Target, a copper-transporting P-type ATPase (possibly a single domain of it): MKKTYKIEVDCANCANLMEDAARKTPGVASATVNFMTQKMNVEFEEGQDPGQVMKAVLKACRKVEPDCEIEL

Starting nanobody: QLQLVESGGGLVQPGGSLRLSCEASGFTDSDGPMYWYRQAPGKQRELVAFIRRRGSTYYADSVKGRFTISRDNAKNTVYLQMNSLRPEDTAIYYCAKPAGGGGDVYDYWGKGTPVTVSS

A model of the two together, with the target as the first chain:
Amino acid sequence: MKKTYKIEVDCANCANLMEDAARKTPGVASATVNFMTQKMNVEFEEGQDPGQVMKAVLKACRKVEPDCEIEL
Amino acid sequence: QLQLVESGGGLVQPGGSLRLSCEASGFTDSDGPMYWYRQAPGKQRELVAFIRRRGSTYYADSVKGRFTISRDNAKNTVYLQMNSLRPEDTAIYYCAKPAGGGGDVYDYWGKGTPVTVSS
Repeated sequence: MKKTYKIEVDCANCANLMEDAARKTPGVASATVNFMTQKMNVEFEEGQDPGQVMKAVLKACRKVEPDCEIEL
Repeated sequence: QLQLVESGGGLVQPGGSLRLSCEASGFTDSDGPMYWYRQAPGKQRELVAFIRRRGSTYYADSVKGRFTISRDNAKNTVYLQMNSLRPEDTAIYYCAKPAGGGGDVYDYWGKGTPVTVSS
């Protein structure tokens, strides 16, 4: 199952760090962060609750980029 | 009902200028991000510029220094000032704006305004 989220991120390197953090979050099968469109695409592992997983993703992203935003 | 309406396209000589407008209506975030894309015949659609909620901007390398994106939130309108136009700028120019929310964000597209740069 794939979902697209609006994000705010200030630079391309920052977007790469968010992408890496999302990919490492349990329940995420794949993720991309597009700095140009300010969006995150997330594919969830089967049986995962996107809401719970994305709360963890936001927490992980904020550890590497404290000023980032993901609209949930 | 969502709408994005582009205007201001036309025929112009190389070195000339055009100002494109995109008026948005029906969106809940009138001050949210807006994008300009273009598509030349036989090519993929490409990002030209965007403006974010807080006013920061981005430009593709091919247009930096020649194009300026701006907005007038009172009119729900974004502009693309195109200066020093070149034949390779010939394309249909589209504005786009993210719509939806939560995990279901998508881009809403205008119908486009054609720009031709030719002598």

The site covered the target's strand residues K3 to K6, Q38 and K39, along with neighboring loops. In the binder's CDR3, G103, D104 and V105 hydrogen-bonded backbone to backbone with target T4, while P98 and V105 rested against target K6. Binder D29, D104 and D107 formed salt bridges with target K6, K3 and K39, respectively, and binder Y58 and L47 covered target F35 and M36. All structures and effects here came from a model's predictions of the interface, not from measurements.

The first mutant, Y35->N in CDR1, had lower predicted affinity than the starting design, which remained the reference. The tyrosine had hydrogen-bonded to target K39 and the backbone of target T37. With asparagine, perhaps too short to span that gap, the binder could not be placed reliably.

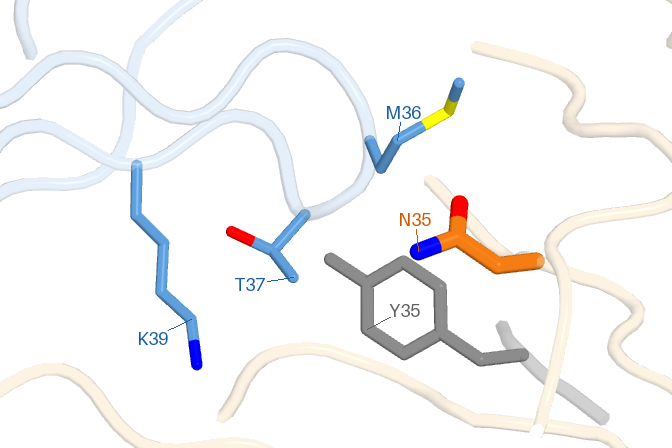
Binder Y35->N near target M36, T37 and K39, with the old side chain gray, the new one orange and target residues blue. These views use one predicted model apiece and draw its polar contacts as dashes; the text goes by what most predictions agree on, which may be fewer bonds.

R52->L in CDR2 was computed to be favorable and became the reference. Arginine had hydrogen-bonded to the backbone of target V9, whereas leucine lay against target E8 and Q38. Elsewhere, binder P33 met target E8, binder R53 formed a salt bridge with target E69, and binder S56 hydrogen-bonded to target D10. The shorter side chain may have let its neighbors settle against these acidic loops.

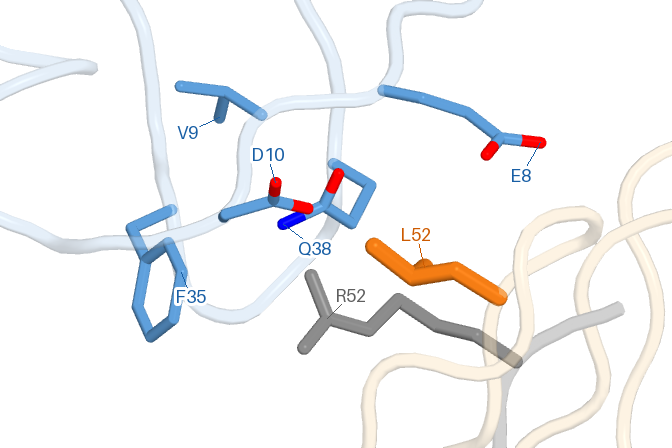
Binder R52->L with target E8, V9, D10 and Q38.

G102->V in CDR3 was predicted to be severely damaging and was dropped. Glycine had only grazed target Y5 and L72, yet the mutant had no dependable pose. Such light contacts did not explain the loss, although the loop may need glycine's flexibility.

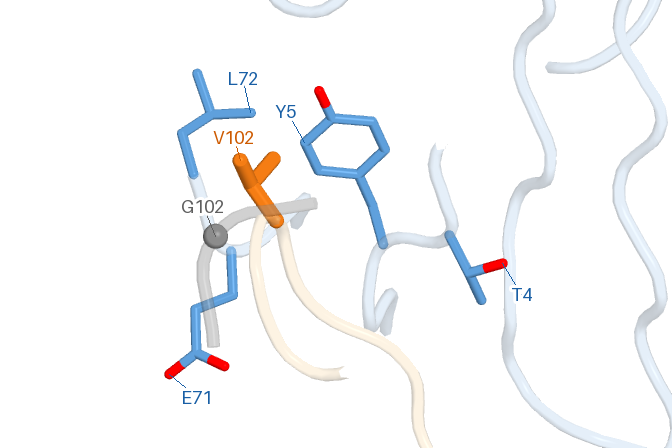
Binder G102->V, laid onto the reference pose, near target Y5 and L72.

By the model, G103->Y in CDR3 was far less likely to bind, so the reference stood. Glycine had paired with the backbone of target T4, and no convincing complex emerged with tyrosine. A ring probably could not be accommodated so close to the strand.

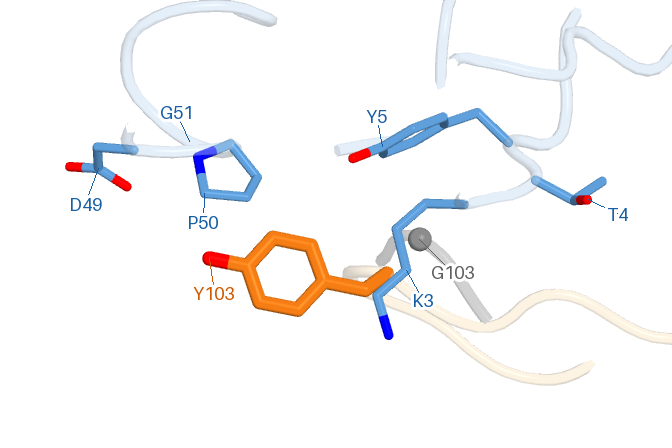
Binder G103->Y with target K3, T4 and Y5.

With F50->L in CDR2, predicted affinity was lower, and phenylalanine was kept. Its ring had spanned target F35, M36 and Q38, while leucine reached only M36. Binder P33 and R53 also lost their hold on target E8, and the salt bridge to target E69 broke. A broad aromatic face seemed to suit this largely hydrophobic patch.

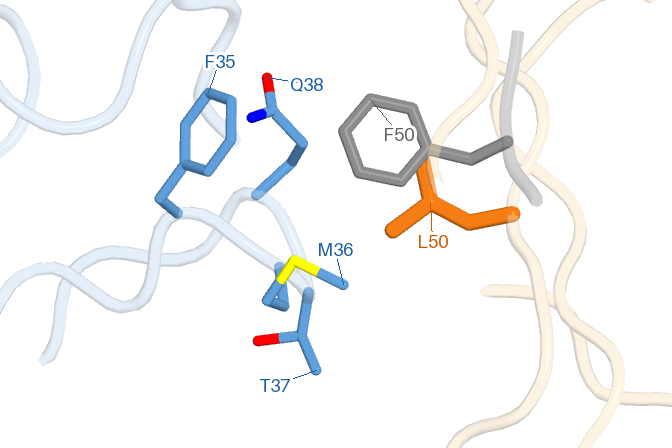
Binder F50->L beside target F35, M36 and Q38.

The CDR1 substitution P33->V was predicted to be highly advantageous and joined L52 in the reference. Proline had leaned on target K6 and E8. Valine instead made a backbone hydrogen bond to E8, and binder Y35 regained the bond to target K39 seen at the start. Proline lacks an amide hydrogen, so supplying one plausibly contributed.

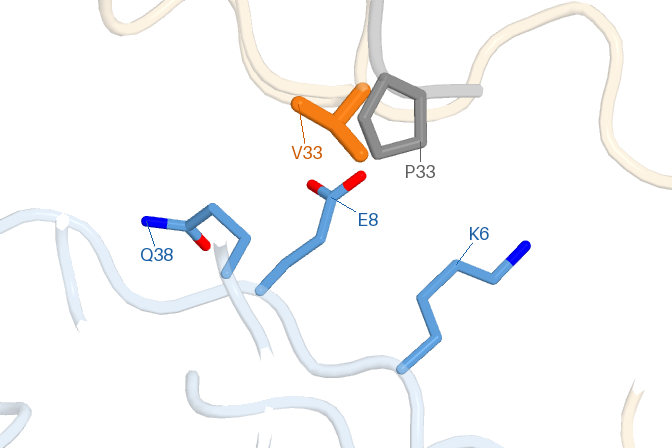
Binder P33->V with target K6, E8 and Q38.

R54->G in CDR2 was computed to be unfavorable and was set aside. Arginine had rested on target D67, whereas glycine only brushed target E8. Target D10 gained contact with binder L52 but lost its hydrogen bond to binder S56. A long, positive side chain probably suited this acidic surface better.

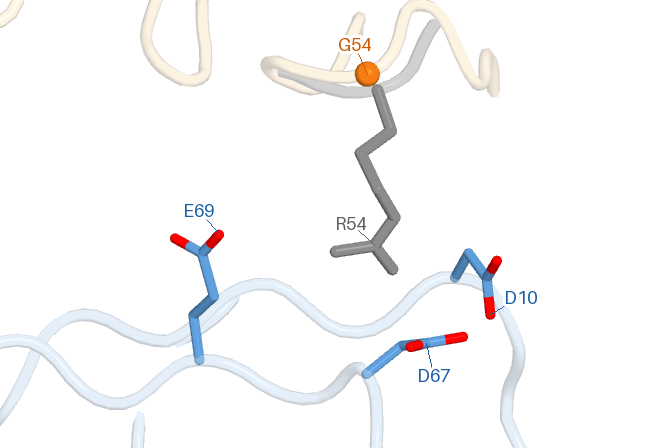
Binder R54->G near target D10, D67 and E69.

R54->Y at the same position gave much lower predicted affinity, so arginine stayed. Tyrosine gave up target D67 and scarcely reached target E69. The contacts at target D10 shifted as with glycine, and binder V33 also lost its backbone bond to target E8, which may explain the larger penalty.

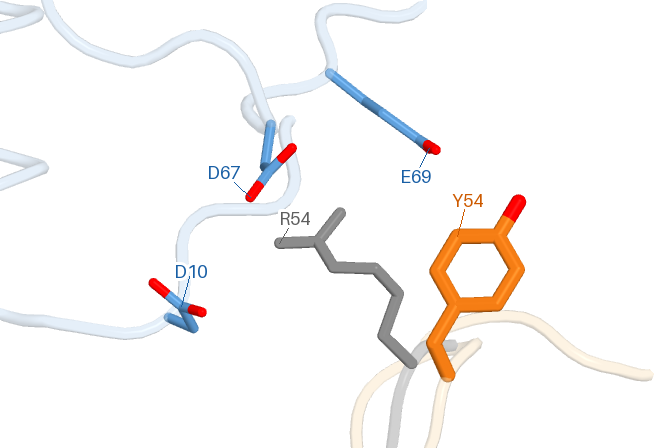
Binder R54->Y near target D10, D67 and E69.

The CDR2 mutant R53->N was less likely to bind, by the model, and was not kept. Asparagine preserved the backbone hydrogen bond to target E8 but not the salt bridge with target E69, suggesting that the charge itself mattered.

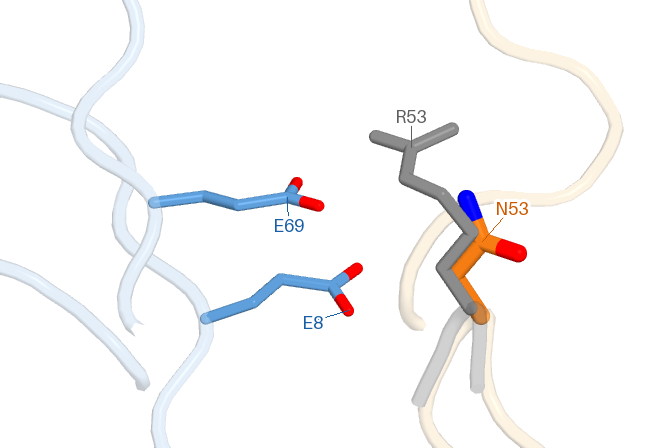
Binder R53->N with target E8 and E69.

G103->L in CDR3 was computed to be strongly unfavorable and was discarded. Leucine lay against target K3, but the backbone bond to target T4 was gone. Binder D104 lost its bonds to both residues, and binder Y35 released target K39. New contacts, including a salt bridge from binder R53 to target E8 and a backbone bond from binder G100 to target K6, evidently did not compensate.

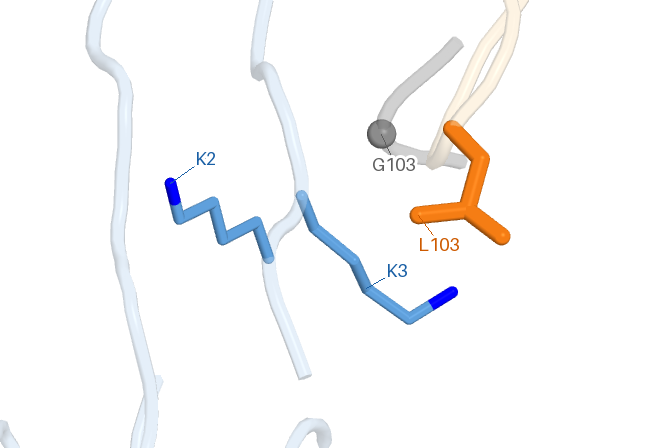
Binder G103->L near target K2 and K3, with the old binder laid onto the new pose.

Predicted affinity was far lower for D107->S in CDR3, and aspartate was retained. The salt bridge with target K39 became a hydrogen bond, and binder Y35 lost its bond to that lysine. CDR2 traded contacts too, with R54 leaving target D67 and R53 bridging to target E8. Neutral serine appeared to be a poor replacement for a charge opposite the lysine.

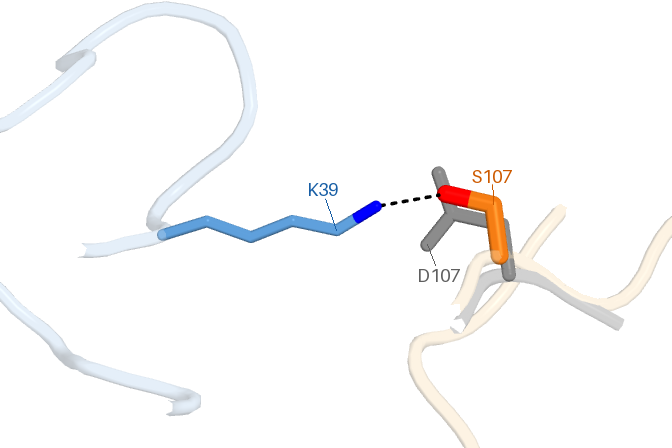
Binder D107->S with target K39.

G103->V in CDR3 was predicted to be very damaging, leaving the reference unchanged. Where glycine had bonded to target T4, valine yielded no trustworthy pose. Branching next to the backbone may have hindered the pairing.

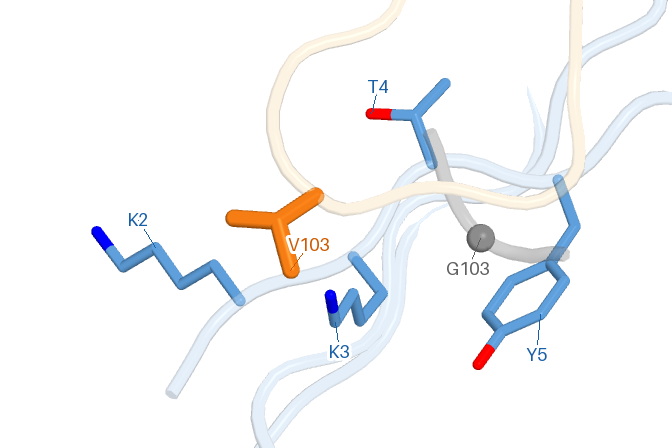
Binder G103->V, laid onto the reference pose, near target K3, T4 and Y5.

Y35->F in CDR1 had higher predicted affinity and was carried forward with V33 and L52. Removing the hydroxyl gave up the hydrogen bonds to target T37 and K39, but the ring stayed against T37 and also met target Q38. Ring packing seemed to matter more than those bonds, which may not have repaid the cost of burying a polar group.

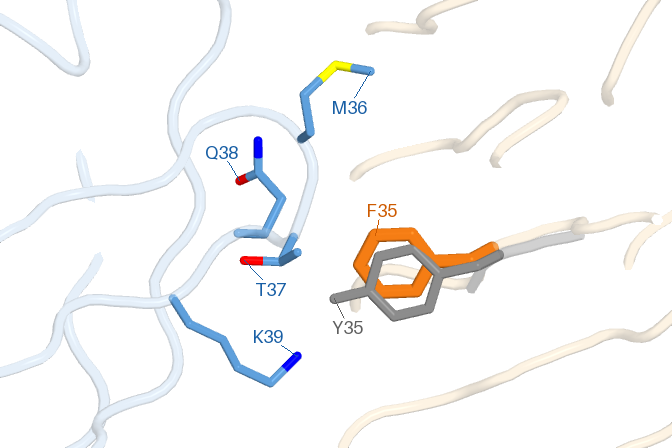
Binder Y35->F with target T37, Q38 and K39.

Against this new reference, G103->W in CDR3 was much less likely to bind, by the model, and was dropped. Tryptophan exchanged the backbone bond to target T4 for packing against target K3, while binder D104 lost its bonds to both. Bulk again appeared to pry the loop from the strand.

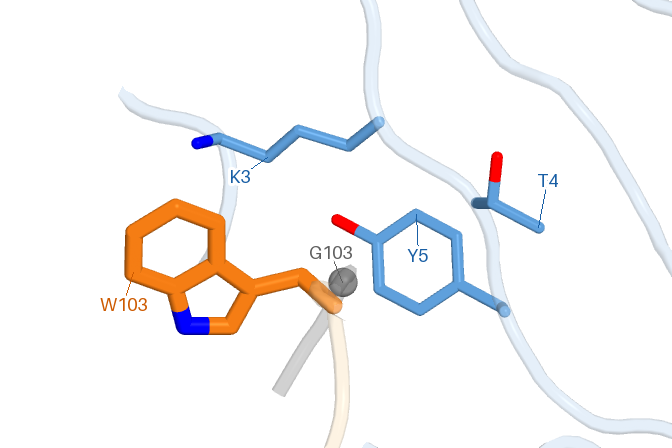
Binder G103->W with target K3, T4 and Y5.

G103->V, now alongside binder F35, was computed to be highly unfavorable, and glycine stayed. This time a pose was obtained, with valine hardly touching target K3. Neither it nor binder D104 paired with target T4, and the D104 salt bridge to target K3 was lost, suggesting that even a modest side chain disturbed the pairing.

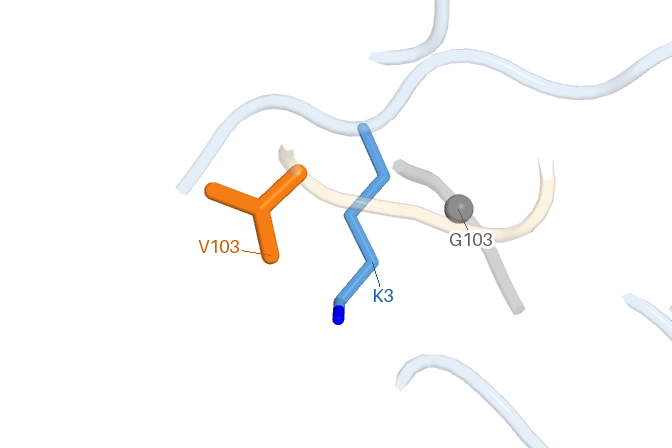
Binder G103->V near target K3, with the old binder laid onto the new pose.

F35->W in the binder's CDR1 gave far lower predicted affinity and was rejected. Phenylalanine had fitted against target T37 and Q38, but the tryptophan mutant could not be positioned with confidence. The double ring was probably too large for the space.

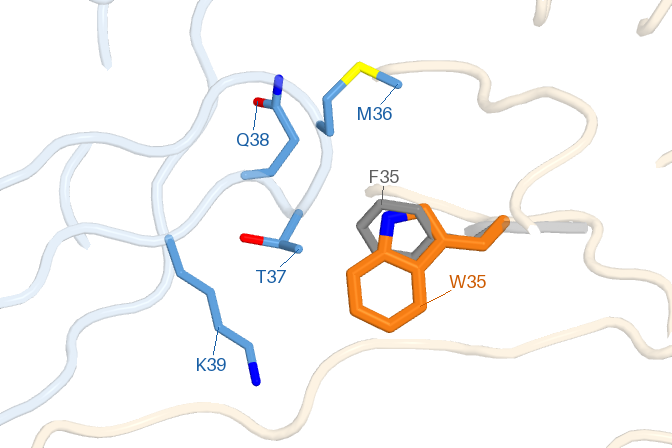
Binder F35->W with target M36, T37, Q38 and K39.

G103->L, repeated in the binder carrying F35, was predicted to be severely damaging and was not adopted. Leucine merely skimmed target T4 in place of glycine's backbone bond. Binder D104 lost its salt bridge with target K3, and binder F50 came off target M36, so the disturbance seemed to spread beyond CDR3.

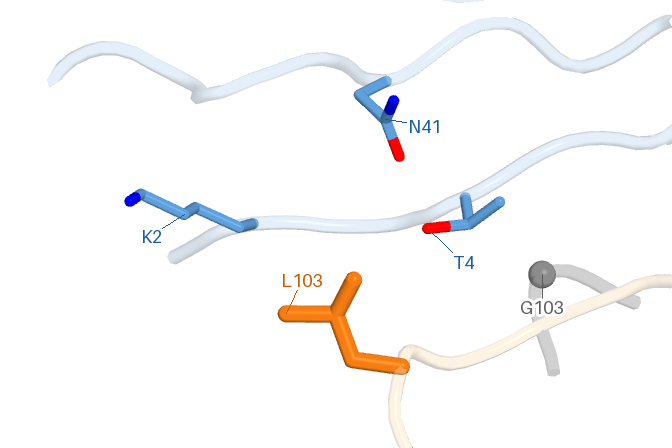
Binder G103->L near target K2, T4 and N41, with the old binder laid onto the new pose.

S30->T in CDR1 was predicted to be tolerated, with essentially no change, and the reference kept serine. Neither residue made a lasting contact with the target, consistent with a position outside the interface.

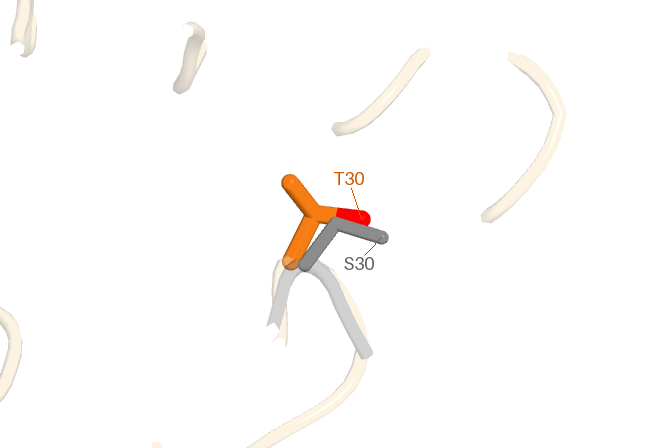
Binder S30->T, with no target residue close enough to be drawn.

The best design combined P33->V, Y35->F and R52->L. Its interface was modelled with confidence, and its predicted affinity was far higher than that of the starting nanobody.

Final sequence: QLQLVESGGGLVQPGGSLRLSCEASGFTDSDGVMFWYRQAPGKQRELVAFILRRGSTYYADSVKGRFTISRDNAKNTVYLQMNSLRPEDTAIYYCAKPAGGGGDVYDYWGKGTPVTVSS

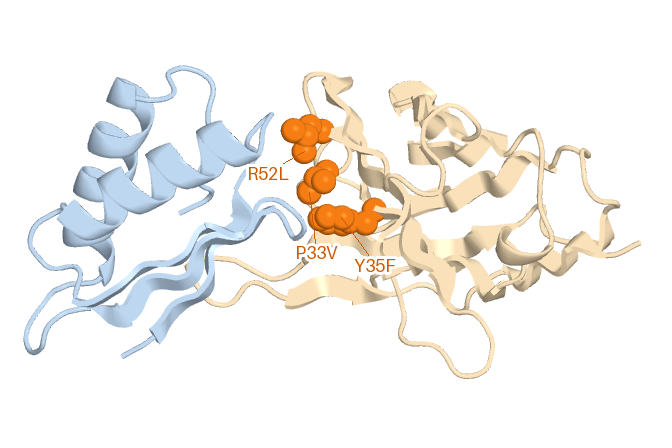
The whole final complex, with the target pale blue, the binder pale orange and side chains that differ from the start as orange spheres.

Overall, the predictions favored a binder whose residues 103 to 105 paired with the backbone of target T4, with glycine at binder positions 102 and 103. They also favored matched charges: binder D107 opposite target K39, and binder R53 and R54 toward target E69 and D67. Binder D29 and D104 fitted that pattern but were never varied. Between these regions, the model preferred nonpolar binder residues: valine at 33, its backbone free to bond with target E8; leucine at 52; phenylalanine at 35, against target T37 and Q38; and phenylalanine at 50, over target F35 and M36. The changes to avoid in the binder, by these predictions, were bulky or branched replacements for those glycines, loss of charge at 53, 54 or 107, leucine at 50, and either a small polar residue or an oversized ring at 35.